Reading a nanobody interface on a fungal carrier domain

The surface this nanobody covers is mostly helical, with a hydrophobic patch beside a pair of arginines. It belongs to the carrier domain of nonribosomal peptide synthetase 5 from Aspergillus fumigatus.

The target sequence is: QELENNLTDVVCECLGLEIQDVDADKSFWDLGAQSMDALKLQHLCEKRGVRVRLRDIFVSRSLLELATCAVII

The starting nanobody is: QVKLQESGGGLVQPGESLTLSCAVSVRGFSRYLMGWYRQAPGKQREMVASIPNPTMGVYLDSVKGRFTVSRDNTKNTVKLQMNSLKPEDTAIYYCNAALLRPGSDDDYWGQGTQVTVSS

Structure prediction before any mutation:
């Protein structure tokens, strides 16, 4: 739950979205991300003490799924 | 079993170009995130470029604009075009395959190919 909330906040920052526009059942790509946004997402997550792998960013079908793959560092 | 074979390394002068190639022996090649990593003496291995499908590539900042990663899913090959090479690009370059399945830790590495840019 904490990871899910943190991830939603990071995605808003990454893509310039408002919290009400982020549906966690949507993928990072469905929300309009481009390929290099994956690296920006990783960086922003790391700043908040969360590690996400590129492989999981590319393959996750929702932000909820991505959150299950994230690791607190 | 997944097997990766890199080729195309060598000794070049600054400003020159090299093309690295990785031949991959695997079923379902398109299910893998392919990538190029490098390791210089005394340094940690770092991601240089990653490519989940033929239309998307991500790059280490210091190589963006100089290096281009591509893949051919019909030939099971990955290539790294390296332009405007610099001495700091000197490293062993490794091909990597990571299964694109949620939560998977399946990861495979080649033996590496040496790239040396004279100073």
């Amino acid at each position: 739950q904490e990871l899910e909330n943190n991830l939603t906040d990071v995605v808003c920052e990454c893509l310039g979205l408002e919290i009400q526009d982020v549906d966690a059942d949507k993928s990072f790509w469905d929300l309009g991300a481009q390929s290099m946004d994956a690296l920006k997402l990783q960086h922003l997550c790391e700043k908040r003490g969360v590690r996400v792998r590129l492989r999981d960013i590319f393959v996750s079908r929702s932000l909820l799924e991505l959150a299950t793959c994230a690791v607190i560092i | 079993q997944v097997k990766l074979q890199e080729s195309g390394g060598g000794l070049v002068q600054p400003g020159e170009s090299l093309t690295l190639s990785c031949a991959v022996s695997v079923r379902g090649f398109s299910r893998y995130l392919m990538g190029w990593y490098r390791q210089a003496p005394g340094k940690q291995r770092e991601m240089v470029a990653s490519i989940p499908n033929p239309t998307m590539g991500v790059y280490l900042d210091s190589v963006k604009g100089r290096f281009t990663v591509s893949r051919d899913n019909t030939k099971n090959t990955v290539k790294l075009q390296m332009n405007s090479l610099k001495p700091e690009d000197t490293a062993i370059y490794y091909c990597n395959a990571a299964l694109l399945r949620p939560g998977s830790d399946d990861d495979y590495w080649g033996q590496g190919t040496q790239v040396t840019v004279s100073s």

Numbering runs sequentially along each chain and follows no antibody scheme. Every structure and every effect on binding described here is computed, not measured.

Of the binder's three loops, CDR1 and CDR2 surround target Phe58 with Leu33, Pro52, Met56 and Val58. CDR3 runs past target Arg53, Arg55 and Val59. Each trial swaps binder residues in the running best, which is initially the starting design.

Q: What happens with Met56 to Phe in CDR2 and Ser104 to Tyr in CDR3?

A: The pair is computed to be strongly unfavorable. Met56 lies against target Trp29, Ser35 and Phe58, and Ser104 has a backbone hydrogen bond with target Arg53. The variant cannot be placed reliably, so its contacts are unknown, but rigid rings may fit poorly where a flexible chain and a small one sit.

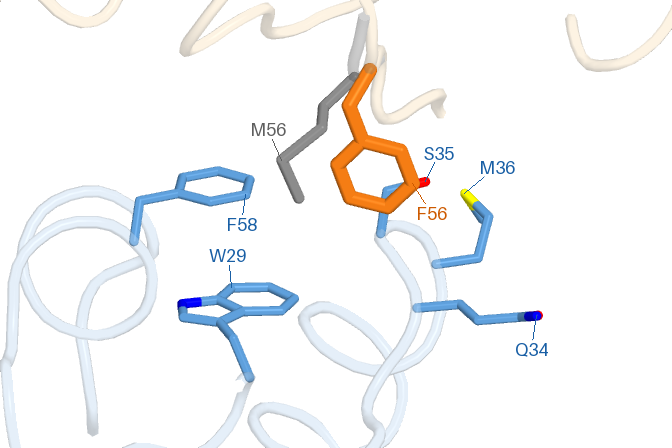
Met56 to Phe is overlaid on the earlier pose, with the old side chain gray, the new one orange, and target Trp29, Gln34, Ser35, Met36 and Phe58 blue. In every panel, a dashed line is a polar contact in that particular model; some don't hold up in repeat predictions, and the text doesn't count them.

Q: How does CDR3 take Ser104 to Asp with Asp107 to Tyr?

A: This is also computed to be strongly unfavorable, and no dependable binding position emerges. Asp107 only grazes target Arg55 beforehand. An acid at 104 might seem to suit target Arg53, but the existing bond there involves backbone, so loop shape may matter more than charge.

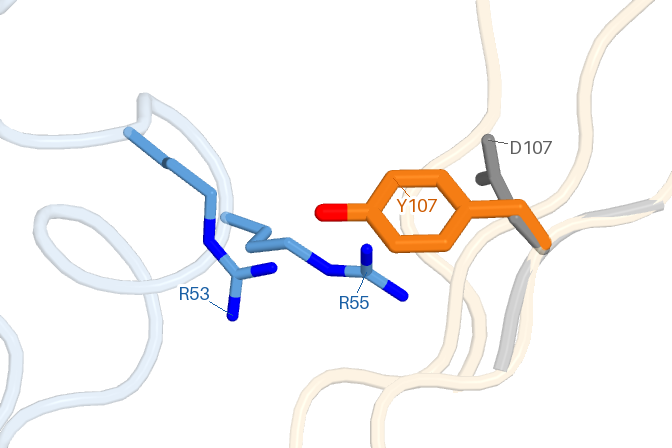
Asp107 to Tyr is overlaid on the earlier pose beside target Arg53 and Arg55.

Q: What about Arg101 to Glu and Pro102 to Ile, neighbors in CDR3?

A: These swaps are computed to be favorable, and both enter the running best. Pro102 touches target Val59 and Glu65, whereas isoleucine also reaches Asp56, Ser60 and Cys69. Binder position 101 makes only light contact before and after. The broader packing is a plausible cause, though removing a positive charge near an arginine-bearing surface could also help.

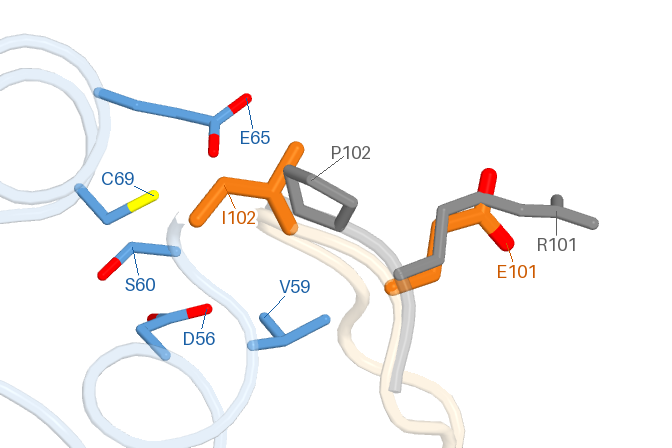
Pro102 to Ile and Arg101 to Glu appear with target Asp56, Val59, Ser60, Glu65 and Cys69.

Q: What follows from Leu33 to Gln in CDR1 and Gly57 to Asp in CDR2?

A: The computed effect is strongly unfavorable, leaving the binder's placement uncertain. Leu33 rests against target Arg55 and Phe58, and Gly57 hydrogen bonds through its backbone to target Ser35. Both swaps bring polar groups to the hydrophobic patch, where shedding their water may be costly.

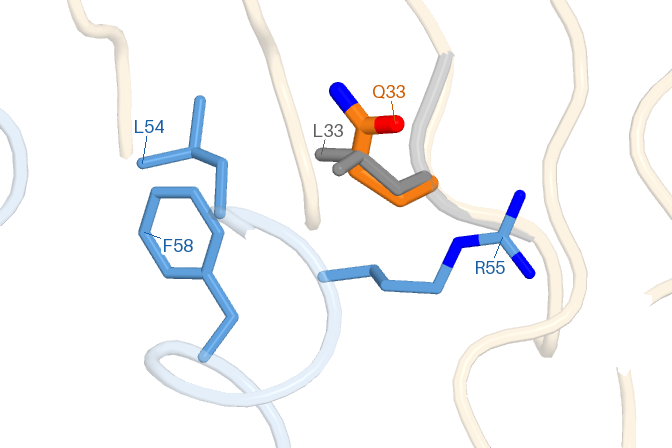
Leu33 to Gln is superimposed on the earlier pose near target Leu54, Arg55 and Phe58.

Q: How do Pro52 to Met and Val58 to Leu fare in CDR2?

A: Together they are computed to be strongly unfavorable. Pro52 meets target Phe58, while binder Val58 sits among target Ser35, Met36, Leu39 and Phe58. No trustworthy complex is predicted for the variant. Both replacements are hydrophobic but larger, which suggests crowding.

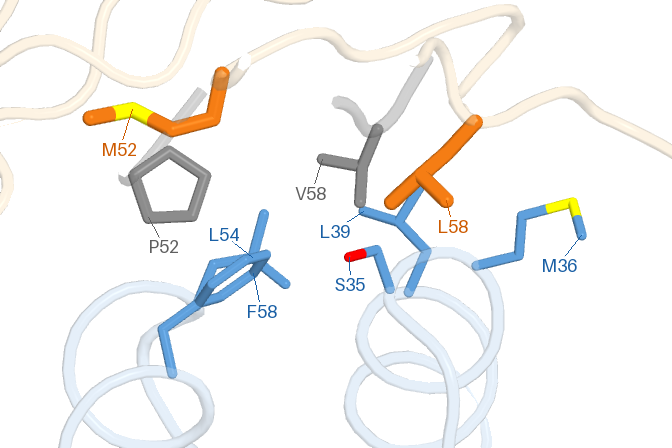
Val58 to Leu and Pro52 to Met appear with target Ser35, Met36, Leu39, Leu54 and Phe58.

Q: And Pro52 to Ile with Met56 to His, in the same loop?

A: The result is computed to be strongly unfavorable, with no settled pose. Both original residues touch target Phe58. Isoleucine adds branched bulk, and the more polar histidine may be a poor substitute for methionine against target Trp29 and Phe58.

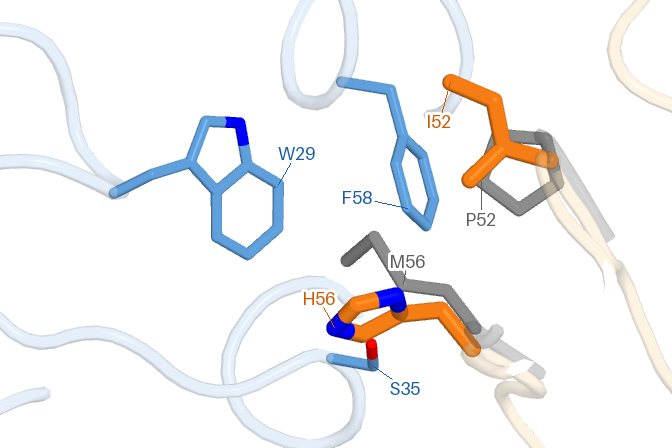
Met56 to His and Pro52 to Ile are drawn with target Trp29, Ser35 and Phe58.

Q: What do Gly103 to Gln and Asp107 to Asn do in CDR3?

A: They are computed to be unfavorable. The backbone hydrogen bond from Gly103 to target Asp56 gives way to a faint contact, and binder Ile102 stops packing against that aspartate too. Position 107 still just brushes target Arg55. Glycine may allow a turn that glutamine adopts less easily.

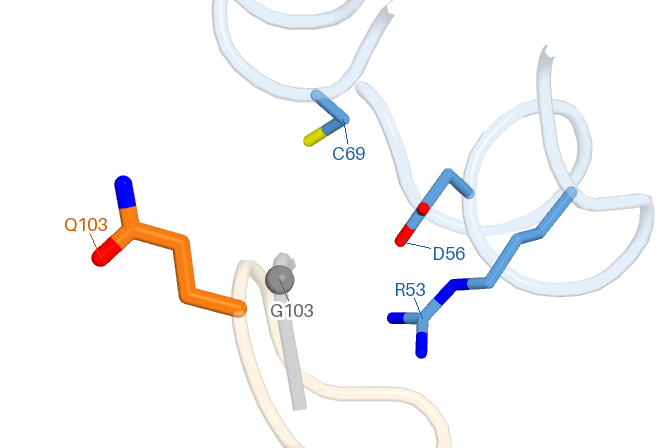
Gly103 to Gln is shown with target Arg53, Asp56 and Cys69.

Q: What comes of Tyr59 to Met in CDR2 and Leu100 to Ser in CDR3?

A: This combination is computed to be strongly unfavorable. Tyr59 only skims target Met36 and Leu39, but Leu100 lies against target Arg55 and Val59. The new contacts cannot be read with confidence, though a small, polar serine would probably cover less of that surface.

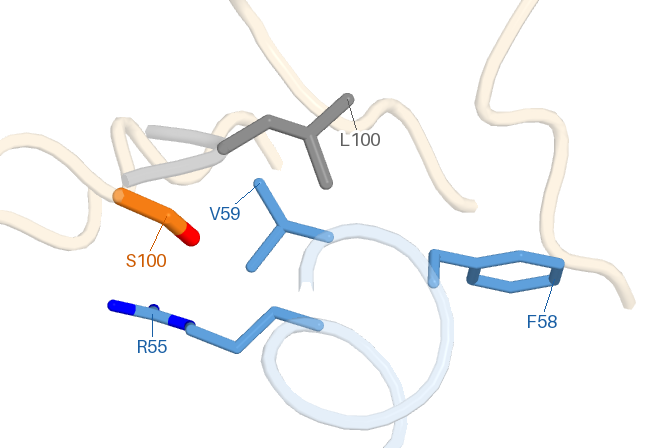
Leu100 to Ser is overlaid on the earlier pose with target Arg55, Phe58 and Val59.

Q: How does the design respond to Gly28 to Asp in CDR1 and Tyr59 to Phe in CDR2?

A: The response is computed to be favorable, and the running best takes both swaps. Position 28 has no consistent target contact in either form, and position 59 skims target Met36 and Leu39 with or without its hydroxyl. The contacts do not explain this gain.

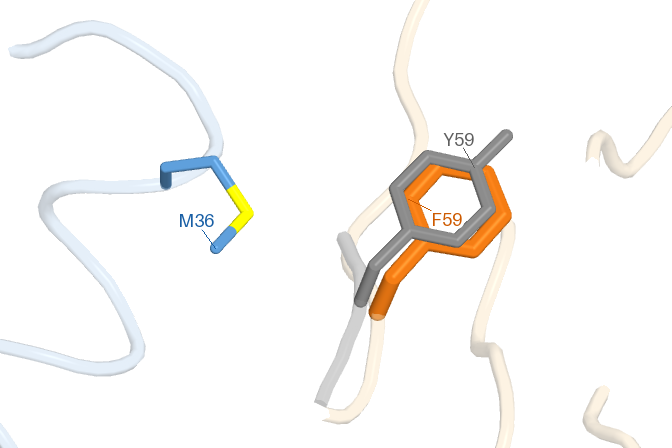
Tyr59 to Phe is shown beside target Met36.

Q: What if CDR3 takes Ala98 to Asp along with Ile102 to Pro?

A: The change is computed to be unfavorable. Asp98 keeps alanine's contact with target Arg55 and adds salt bridges to Arg53 and Arg55, while proline gives up target Asp56, Ser60 and Cys69. Other contacts shift as well. Binder Asp107 replaces Asp105 in pairing with target Arg53, binder Glu101 replaces Asp106 in a backbone bond to target Arg55, and binder Leu100 loses that arginine. The new salt bridges apparently fail to repay the lost packing and rearrangement.

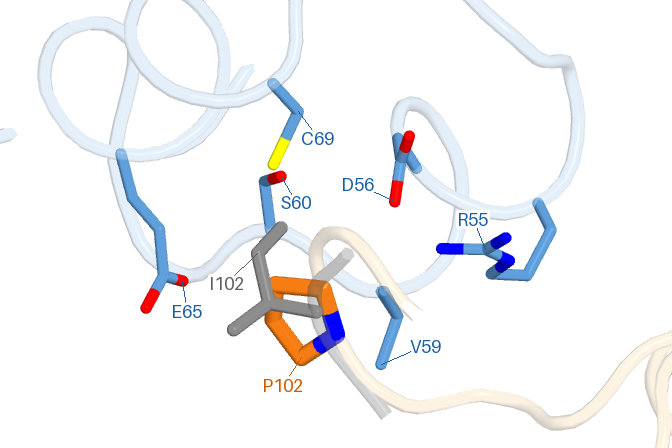
Ile102 to Pro appears with target Arg55, Asp56, Val59, Ser60, Glu65 and Cys69.

Q: What is the effect of Leu33 to Ile in CDR1 and Pro52 to Ile in CDR2?

A: It is computed to be strongly unfavorable. Both positions still touch target Phe58, and 33 still meets target Arg55, which gains a salt bridge to binder Asp107 and loses binder Leu100. These modest shifts hardly explain so large a drop, though branching close to the backbone may spoil the fit.

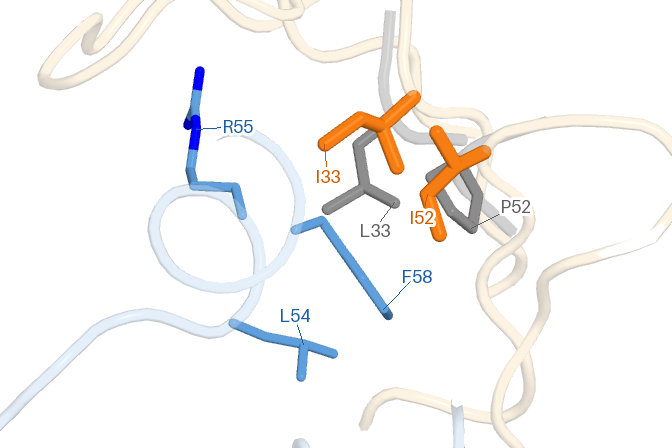
Leu33 to Ile and Pro52 to Ile are drawn with target Leu54, Arg55 and Phe58.

Q: Where do Leu99 to Gln and Ser104 to Trp, both in CDR3, lead?

A: They lead to a strongly unfavorable computed outcome, without a reliable pose. In the running best, backbone hydrogen bonds link Leu99 to target Arg55, and Ser104 to target Arg53 and Arg55. Such bonds depend on the loop's path, which a polar glutamine or bulky tryptophan could alter.

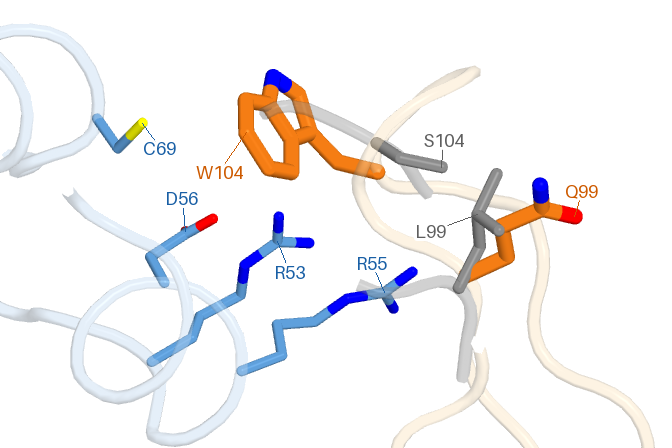
Ser104 to Trp and Leu99 to Gln are overlaid on the earlier pose with target Arg53, Arg55, Asp56 and Cys69.

Q: How about Pro52 to Tyr in CDR2 with Leu100 to Asn in CDR3?

A: These are computed to be strongly unfavorable, and the docking becomes uncertain. Tyrosine may be too large for proline's place against target Phe58. Asparagine is close to leucine in size, but its amide probably suits target Val59 less well.

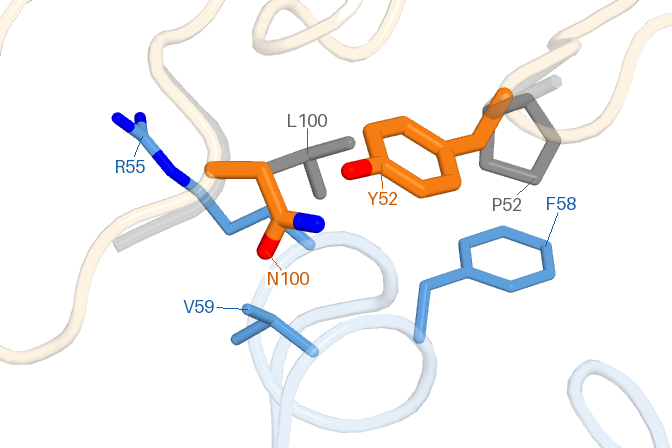
Leu100 to Asn and Pro52 to Tyr are superimposed on the earlier pose near target Arg55, Phe58 and Val59.

Q: What happens in CDR2 with Pro52 to Ala and Phe59 to Ile?

A: The pair is computed to be favorable and joins the running best. Alanine keeps the contact with target Phe58, and Ile59 still only skims target Met36 and Leu39. Binder Leu33 regains target Leu54, while binder Ile102 loses its packing against target Asp56. A smaller residue at 52 may let the patch settle differently, although the swap at 59 could share the credit.

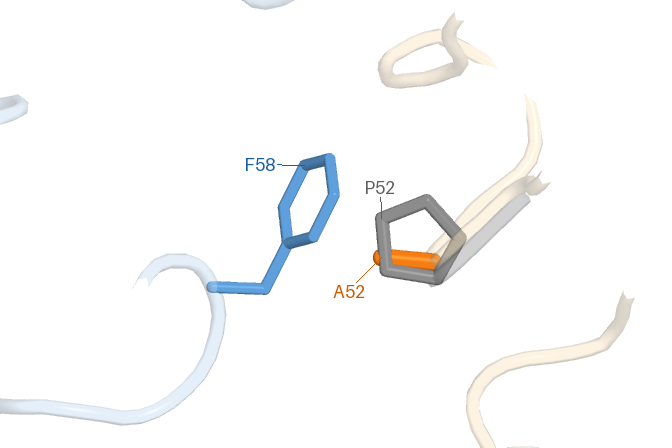
Pro52 to Ala is shown beside target Phe58.

Q: What results from Ala52 to Met in CDR2 and Leu100 to Ile in CDR3?

A: The outcome is computed to be strongly unfavorable. Methionine reaches target Val59 as well as Phe58, and binder Asp107 gains a salt bridge to target Arg55. However, position 100 loses that arginine and binder Leu33 loses target Leu54. Extra reach at one spot may displace useful packing nearby.

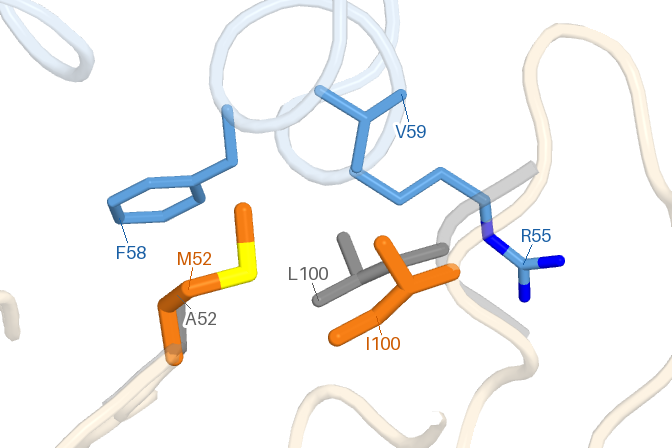
Leu100 to Ile and Ala52 to Met appear with target Arg55, Phe58 and Val59.

Q: How does CDR2 take Gly57 to Ala with Ile59 to Tyr?

A: These swaps are computed to be unfavorable. Position 57 keeps its backbone bond to target Ser35, and position 59 loses only a faint touch on target Met36. The contacts say little, so the cost could lie in glycine's lost flexibility or in the returning tyrosine.

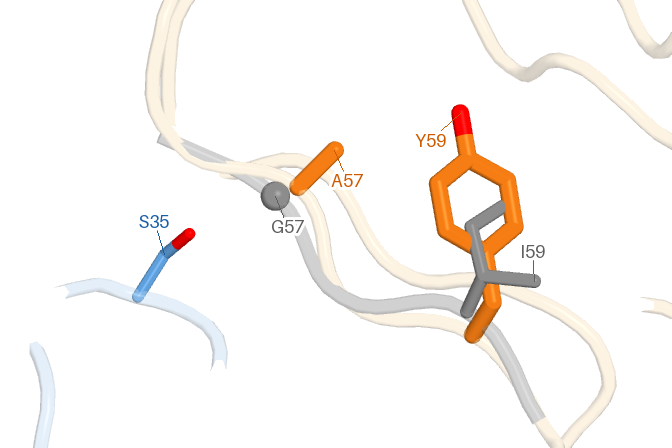
Gly57 to Ala and Ile59 to Tyr are drawn with target Ser35.

The best design overall carries Gly28 to Asp, Pro52 to Ala, Tyr59 to Ile, Arg101 to Glu and Pro102 to Ile. It is computed to be far more favorable than the start, with a confidently predicted interface.

Its sequence is: QVKLQESGGGLVQPGESLTLSCAVSVRDFSRYLMGWYRQAPGKQREMVASIANPTMGVILDSVKGRFTVSRDNTKNTVKLQMNSLKPEDTAIYYCNAALLEIGSDDDYWGQGTQVTVSS

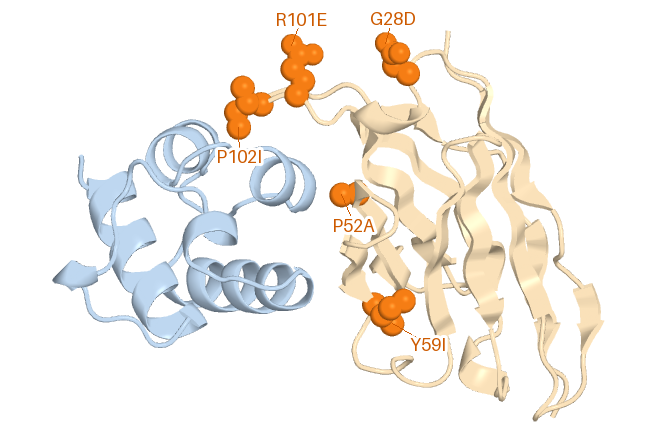
The final complex shows the target in pale blue and the binder in pale orange, with side chains that differ from the start as orange spheres.

Because the swaps come in pairs, the preference at any single position is an inference. Around target Phe58 and the neighboring Trp29, Met36 and Leu39, the predictions favor a hydrophobic binder face of Leu33, framework Met47, Met56 and Val58, with a small residue such as alanine at 52. At target Val59 they favor binder Leu100 and Ile102, the latter extending to target Ser60, Glu65 and Cys69.

For the polar contacts, the predictions favor keeping binder Gly57, Gly103 and Ser104, small residues with backbone bonds to target Ser35, Asp56 and the arginines, respectively. Binder Asp105 supplies the salt bridge to target Arg53, and the more peripheral binder positions 28, 59 and 101 have room to vary. The predictions disfavor bulk at 52 or 104, rings at 56, polar or differently branched residues at 33 and 100, and new salt bridges that come at the expense of existing packing.